Designing a minibinder against an Actinomycetes HAD family hydrolase

The surface we are looking at belongs to a HAD family hydrolase from Actinomycetes. It runs from a largely hydrophobic helical patch, across a strand, to a helix bearing both positive and negative charges, and a 94-residue helical minibinder covers it. All structures and binding changes here come from a computational model judging predicted interfaces, and none is measured.

The target, possibly one domain of the full protein: MRGLIVDYFGVLDGTEEDRESWREIFIGARANDVRLAVLSNEPEGPGADRVREDARAYGIDHVVLSGLTGVEKPDPEAFLEAARRLELEPRECVMVDDAIENVLGAVQTGMIGVFYQVFDRAAVEIRGLLGLDEAV

The starting binder: SKKARRKAIRLFGQFSELISSQQASFSGDLRENALKLLKAIFENQDEVIDKIESMPIGDDISEDEFKDLVEFVAENFGIDEDDALDVYEAVVNN

Predicted structure:
Amino acid sequence: MRGLIVDYFGVLDGTEEDRESWREIFIGARANDVRLAVLSNEPEGPGADRVREDARAYGIDHVVLSGLTGVEKPDPEAFLEAARRLELEPRECVMVDDAIENVLGAVQTGMIGVFYQVFDRAAVEIRGLLGLDEAV
Amino acid sequence: SKKARRKAIRLFGQFSELISSQQASFSGDLRENALKLLKAIFENQDEVIDKIESMPIGDDISEDEFKDLVEFVAENFGIDEDDALDVYEAVVNN
Repeated sequence: MRGLIVDYFGVLDGTEEDRESWREIFIGARANDVRLAVLSNEPEGPGADRVREDARAYGIDHVVLSGLTGVEKPDPEAFLEAARRLELEPRECVMVDDAIENVLGAVQTGMIGVFYQVFDRAAVEIRGLLGLDEAV
Repeated sequence: SKKARRKAIRLFGQFSELISSQQASFSGDLRENALKLLKAIFENQDEVIDKIESMPIGDDISEDEFKDLVEFVAENFGIDEDDALDVYEAVVNN
């Protein structure tokens, strides 16, 4: 997999411990030429500003917000826009989201879905899918 | 154990990927059934991971193990067994 697309609310906005662990995943992903995006159903305003600020702090350059694109998850166009911004085909992308309808929407475009519930489980799945497994 | 659980979670990722990576090439009822199967798998992650952990799987899921997992999901989470087995056949024959 060459792309990792992540929801913000319910995924990246957790505890400081989880945020530090996400930073480690994103550093490892960038070091292995995995392209990163945030894909969020968020109107323009303070919430969108927070998403952009936190994405910047994570080192994620591509932030795709429904308030700017006019399309929301689980509409296929939301996922296709994120893939296009990464310059990747959907089949090259992993989509991580805490809403089952969004995960299935991404899968329908050809992406690999990760249904996020807890960080420790999702991190194992994501590292496996990206080829970032640590042998221990 | 913690190591065994981590392995089961990684294998869960393989299991879901085997279906999701191929569903885009399916059409009609087969594709719809593949998506229903994936929804059941995602909605019941802990039970599926527990099942995987209970099985003596090596580093990768074999075709027979994949079939067993598809049957487990169908039997326990409201998926028609014939529909699920059609998805299994399509995945392993691709």

The binder's first helix lies along target Val107, Ile112 and Val124. Its second faces target Ile100 through Gln108, and its third meets target Phe115, Gln117 and Arg121. Each round mutates the running best, initially this starting binder, and mutations carry forward only when the variant ranks higher.

1. When Phe12Arg + Phe42Thr is modeled, the complex is destabilized. In the binder's first helix, Arg12 trades packing against target Glu125 for a salt bridge. In the second, the small Thr42 keeps target Ile100 and Phe115 but loses Val103, Leu104 and Gly113, and the binder shifts. The lost hydrophobic cover probably outweighs the new charge pair, though we cannot separate the mutations.

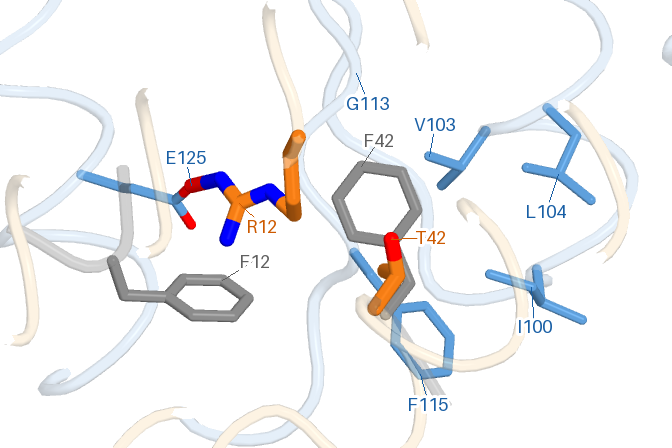
Phe42Thr and Phe12Arg with target Ile100, Leu104, Phe115 and Glu125, showing old side chains in gray, new ones in orange and target residues in blue. Dashes in these pictures mark polar contacts in a single prediction; the description keeps to bonds found in a majority of the models.

2. After Ser21Arg, the binder is predicted to hold the target more tightly than the running best does. Serine, in the first helix, only grazes target Ile112. Arginine is long enough to lie against it and hydrogen bond to the backbone of target Arg91, which plausibly explains the gain. We carry Ser21Arg forward.

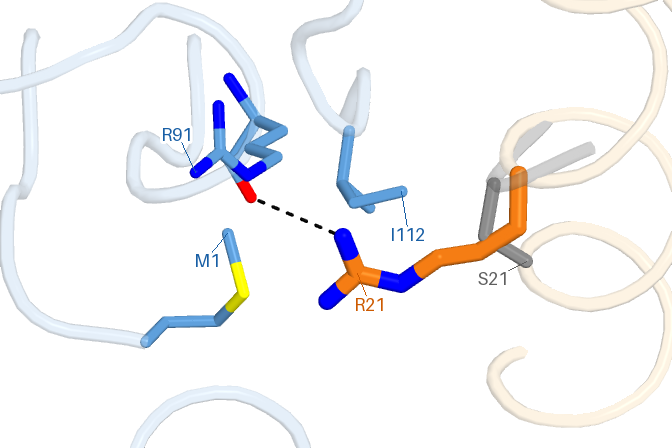
Ser21Arg with target Met1, Arg91 and Ile112.

3. Introducing Arg10Lys + Gln45Tyr sharply lowers predicted affinity. Binder Lys10 turns a marginal position into a salt bridge with target Asp133. In the third helix, however, Gln45 hydrogen bonds to target Gln117 and the Phe115 backbone, whereas tyrosine turns toward target Arg121 and Glu125. Binder Ile49 also leaves target Arg121. The new contacts apparently cannot replace the old.

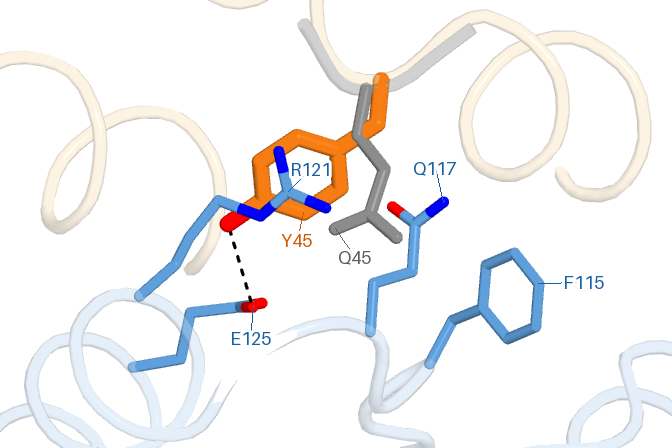
Gln45Tyr with target Phe115, Gln117, Arg121 and Glu125.

4. What Ile9Gln + Arg21Ile does to computed binding is weaken it greatly. The mutations put a polar group where binder Ile9 rests on target Arg121 and Val124, and remove the side chain that bonds to target Arg91. Either could matter, but the model cannot place this variant reliably, so we have no new contacts to read.

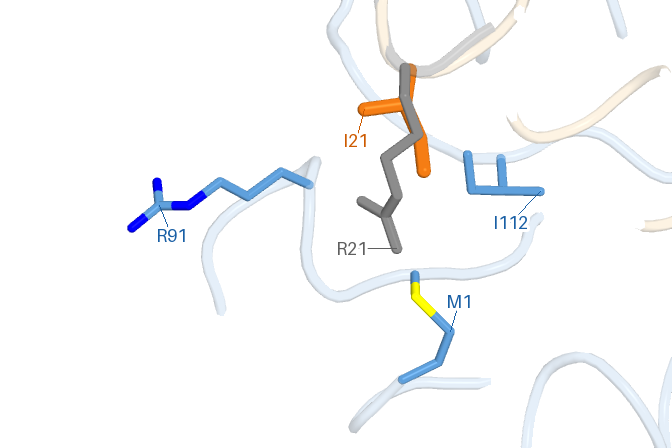
Arg21Ile, laid onto the earlier design's pose, with target Met1, Arg91 and Ile112.

5. Within the binder, the Arg6Phe + Asp46Thr change greatly decreases predicted affinity. Binder Arg6 leans on target Val124, while phenylalanine finds no stable partner. In the third helix, Thr46 hydrogen bonds to target Glu125 but gives up the aspartate's salt bridge to target Arg121. Farther away, binder Arg21 loses its contacts and binder Lys39 loses a salt bridge to target Glu101, suggesting a widespread disturbance.

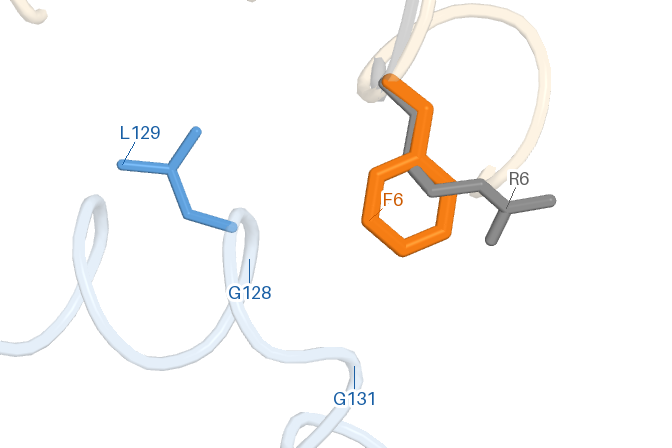
Arg6Phe, with the old binder laid onto the new pose, beside target Gly128, Leu129 and Gly131.

6. Arg10Met + Phe42Ile severely weakens modeled binding. Binder position 10 stays on the fringe. Ile42 retains target Val103 and Phe115 but lets go of Ile100 and Leu104, and binder Arg21 again disengages. Isoleucine is hydrophobic too, so this patch may need the breadth of a ring.

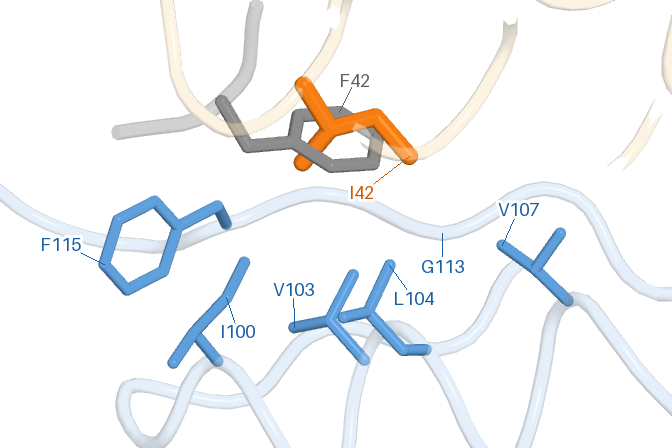
Phe42Ile with target Ile100, Val103, Leu104 and Phe115.

7. When Lys39Trp + Glu43Trp is modeled, the complex is strongly destabilized. In the running best, binder Lys39 pairs with target Glu101 and rests on Leu104, while binder Glu43 just brushes target Ile100. Bulky rings a turn apart on the second helix might crowd this edge, but no dependable pose emerges to check that idea.

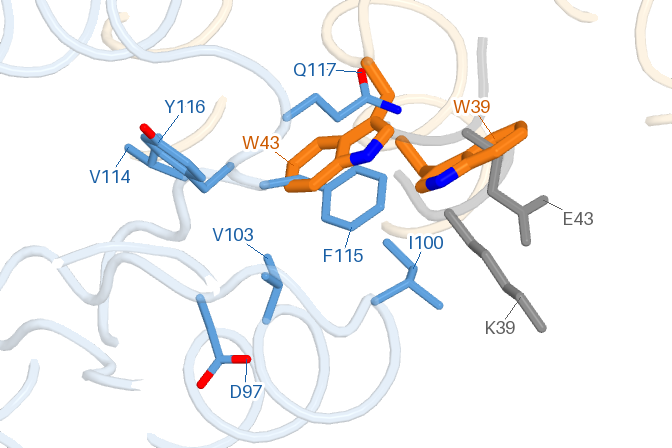
Lys39Trp + Glu43Trp, laid onto the earlier design's pose, with target Asp97, Ile100, Val103 and Phe115.

8. After Ile9Gln + Gln45Arg, the binder is expected to hold on far more loosely than the running best does. Binder Gln9 keeps target Val124 but loses Arg121. Binder Arg45 abandons target Phe115 and Gln117 for a salt bridge to Glu125 and a hydrogen bond to the Arg121 backbone. That brings the two arginines close, where repulsion may add to the cost. Binder Arg21 and Ile49 lose contact as well.

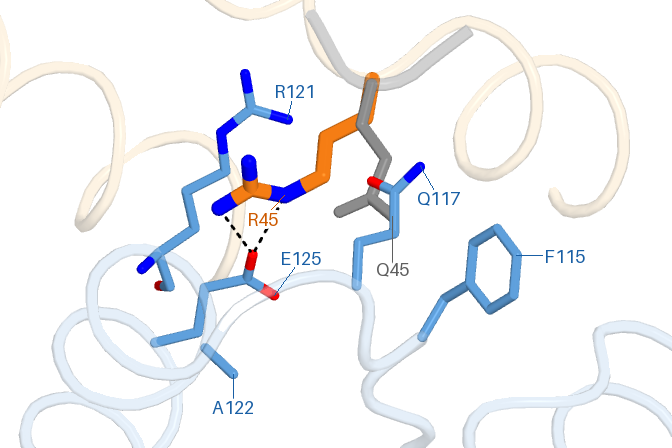
Gln45Arg with target Phe115, Gln117, Arg121 and Glu125.

9. Introducing Leu35Phe + Phe42Ser lowers computed affinity by a wide margin. Binder Phe35 adds target Val107 to the leucine's contact with Gln108, but the small, polar Ser42 reaches only target Phe115. Binder Gln45 also switches a hydrogen bond from target Gln117 to Arg121. A ring elsewhere on the second helix seems no substitute for covering the hydrophobic patch.

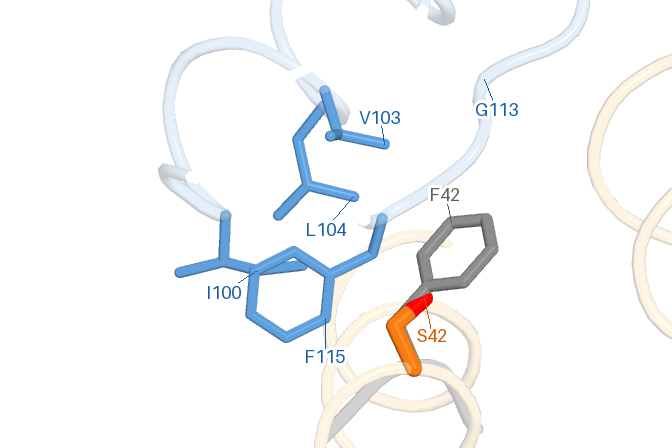
Phe42Ser with target Ile100, Val103, Leu104 and Phe115.

10. What Arg31Lys does to predicted binding is leave it about as it is. The shorter lysine, in the second helix, loses the hydrogen bond to the backbone of target Gln108, and binder Arg6 slips off target Val124. Those contacts appear to contribute little. The running best keeps Arg31.

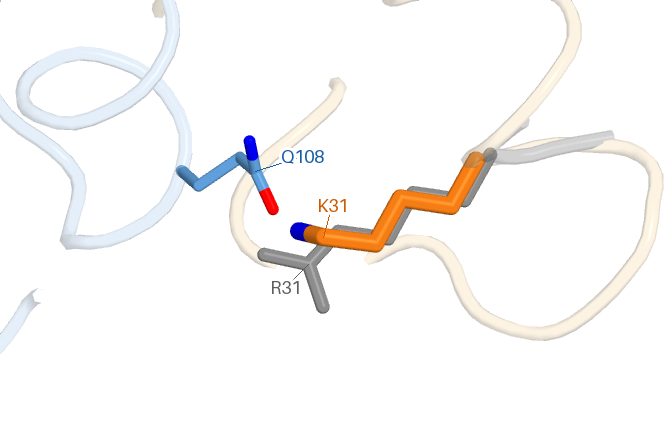
Arg31Lys with target Gln108.

11. The Leu35Asn + Gln45Asp change steeply decreases the binder's modeled affinity. Asparagine replaces a hydrophobic side chain lying against target Gln108. Aspartate is shorter than the glutamine that reaches target Phe115 and Gln117, and lacks its hydrogen bond donor. Both are plausible costs, though the variant's placement is too uncertain to confirm either.

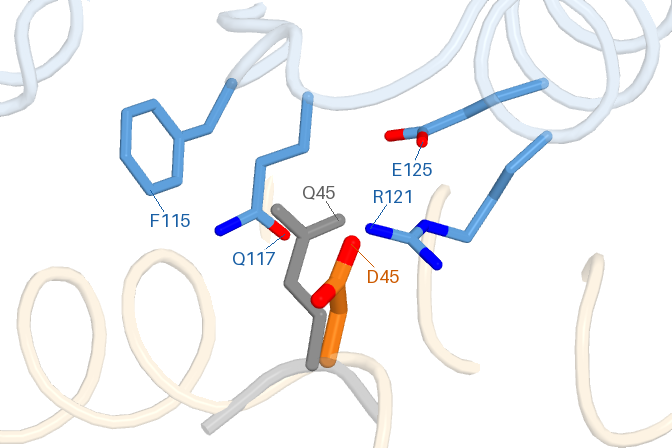
Gln45Asp, laid onto the earlier design's pose, with target Phe115, Gln117, Arg121 and Glu125.

12. Phe12Leu + Phe42Thr greatly weakens predicted binding. Binder Leu12 scarcely reaches target Glu125, and Thr42 holds only Leu104 of the target's hydrophobic patch. Binder Glu17 and Arg21 also come away from target Ile112. Removing both rings probably leaves too little bulk to seat the helices.

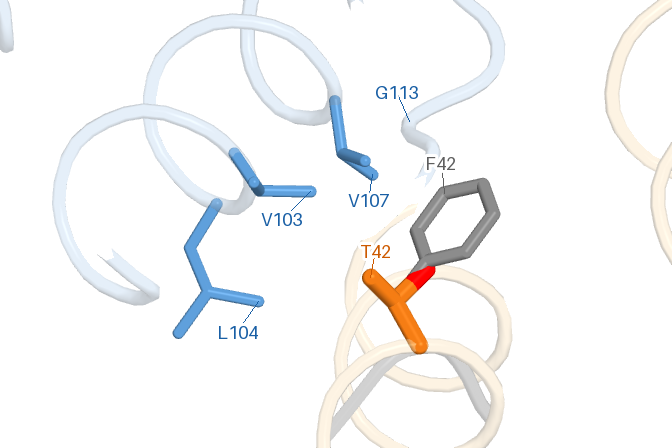
Phe42Thr, with the old binder laid onto the new pose, beside target Val103, Leu104, Val107 and Gly113.

13. When Glu17Ala + Ser20Gln is modeled, the complex is stabilized. In the first helix, Ala17 largely withdraws from target Ile112. Gln20 settles against target Val107 and Ile112, which serine only skims, and hydrogen bonds to the backbone of target Gly113. Reaching the strand likely supplies the gain, even as binder Arg21 loses its bond to target Arg91. We carry both mutations forward.

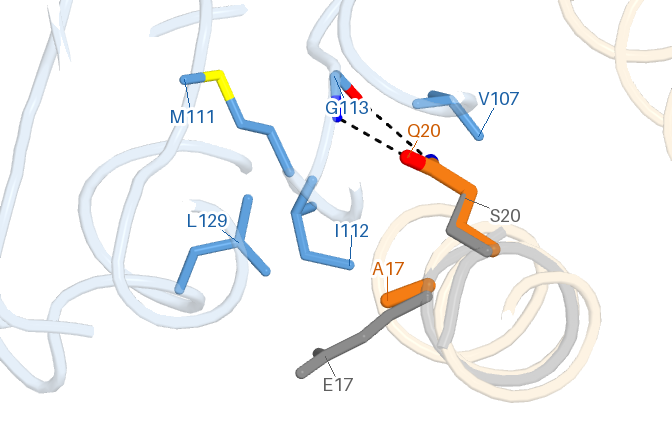
Ser20Gln and Glu17Ala with target Val107, Ile112, Gly113 and Leu129.

14. After Ile9Phe + Phe42Tyr, the binder's predicted hold is looser than that of the running best. Binder Phe9 keeps target Arg121 and Val124, and Tyr42 still covers the hydrophobic patch, even adding target Ile100. These local contacts do not explain the decline. A possible cause lies nearby, where binder Gln45 loses both its packing and its backbone hydrogen bond with target Phe115.

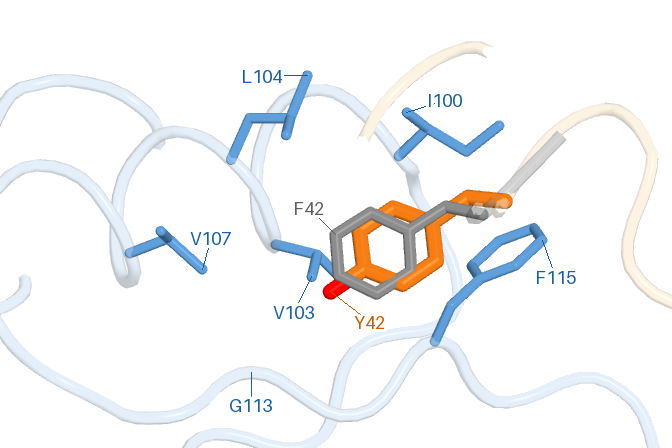
Phe42Tyr with target Ile100, Val103, Leu104 and Phe115.

15. Introducing Gln23Val + Lys39Gln raises computed affinity. Val23, in the first helix, gives up a hydrogen bond to the backbone of target Val107 but nestles against Val107 and Gln108. Binder Gln39 adds target Ile100 to its Leu104 contact, binder Leu35 now reaches that leucine too, and binder Gln45 exchanges target Gln117 for Arg121. Fuller packing along the target helix may be the benefit. Both mutations join the running best.

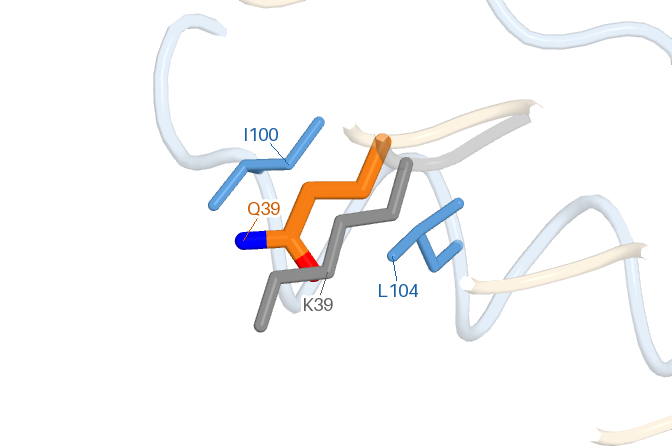
Lys39Gln with target Ile100 and Leu104.

16. What Gln39Met + Phe42Val does to modeled binding is weaken it. Binder Met39 keeps target Leu104 but loses Ile100, while Val42 keeps target Ile100 and Phe115 but loses Val103 and Leu104. Both newcomers are hydrophobic, which suggests that shape and reach matter here as well as greasiness.

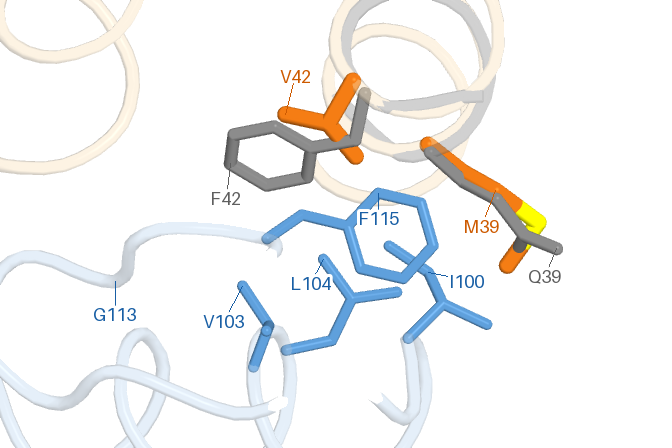
Phe42Val and Gln39Met with target Ile100, Val103, Leu104 and Phe115.

17. Within the binder, Ala17Leu + Arg21Tyr does not appreciably alter predicted affinity. Leu17 reaches farther than alanine, to lie against target Ile112 and Leu129, and Tyr21 takes over the arginine's contact with target Ile112. This stretch of the first helix seems tolerant, but the extra packing earns nothing evident, and we keep neither mutation.

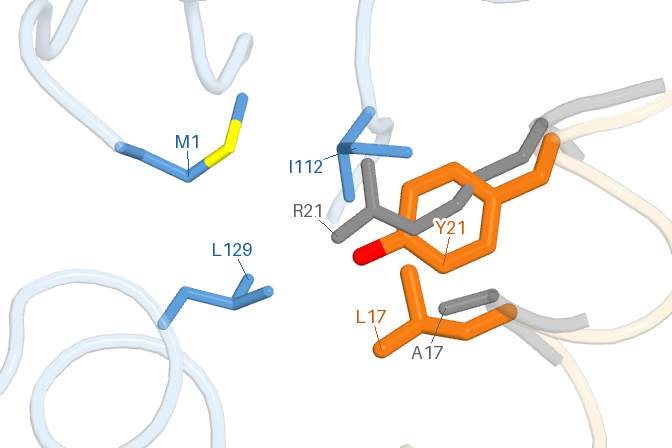
Ala17Leu + Arg21Tyr with target Met1, Ile112 and Leu129.

18. Ile9Lys + Arg10Asn leaves computed binding essentially unchanged. Binder Lys9 lies against target Arg121 and Val124 as isoleucine does, presumably using the hydrocarbon part of its side chain. Binder Asn10 remains peripheral, skimming target Val124, Gly128 and Asp133. The running best stands.

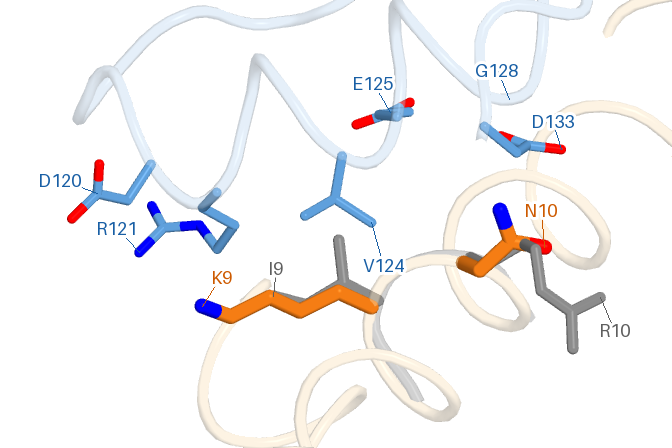
Ile9Lys + Arg10Asn with target Arg121, Val124, Gly128 and Asp133.

The best design overall is the one from round 15. It carries Glu17Ala + Ser20Gln + Ser21Arg + Gln23Val + Lys39Gln, has a confidently modeled interface, and is predicted to bind far better than the start.

Its sequence: SKKARRKAIRLFGQFSALIQRQVASFSGDLRENALKLLQAIFENQDEVIDKIESMPIGDDISEDEFKDLVEFVAENFGIDEDDALDVYEAVVNN

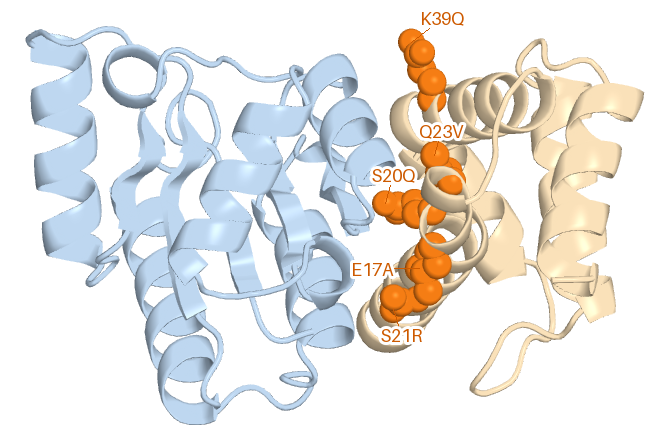
The whole final complex, with the target in pale blue, the binder in pale orange and the side chains that differ from the start as orange spheres.

So what does this target want? The predictions favor phenylalanine at binder position 42, spread across target Ile100, Val103, Leu104 and Phe115. They also favor glutamine at binder position 45, bonded to the backbone of target Phe115, with binder Asp46 and Ile49 meeting target Arg121. Every variant that replaces Phe42, Gln45 or Asp46 ranks lower, although each carries another mutation, so we infer their importance from the pattern.

Around that core, the predictions favor side chains that reach the target's strand and cover the adjoining helix. On the binder, that means glutamine at 20 for the target's Gly113 backbone, a long side chain such as arginine at 21 against target Ile112, and Val23, Leu35 and Gln39 along target Ile100 to Gln108. On the charged side, the best design keeps Phe12 against target Glu125, and binder position 9 appears to accept isoleucine or lysine against target Arg121 and Val124. Binder positions 10, 17 and 31 show some latitude.

The predictions disfavor smaller side chains or tyrosine at binder position 42, charged or aromatic ones at 45, glutamine at 9, and paired tryptophans at 39 and 43. They also caution against trading core contacts for a salt bridge at the edge, since the variants that make that trade all rank lower.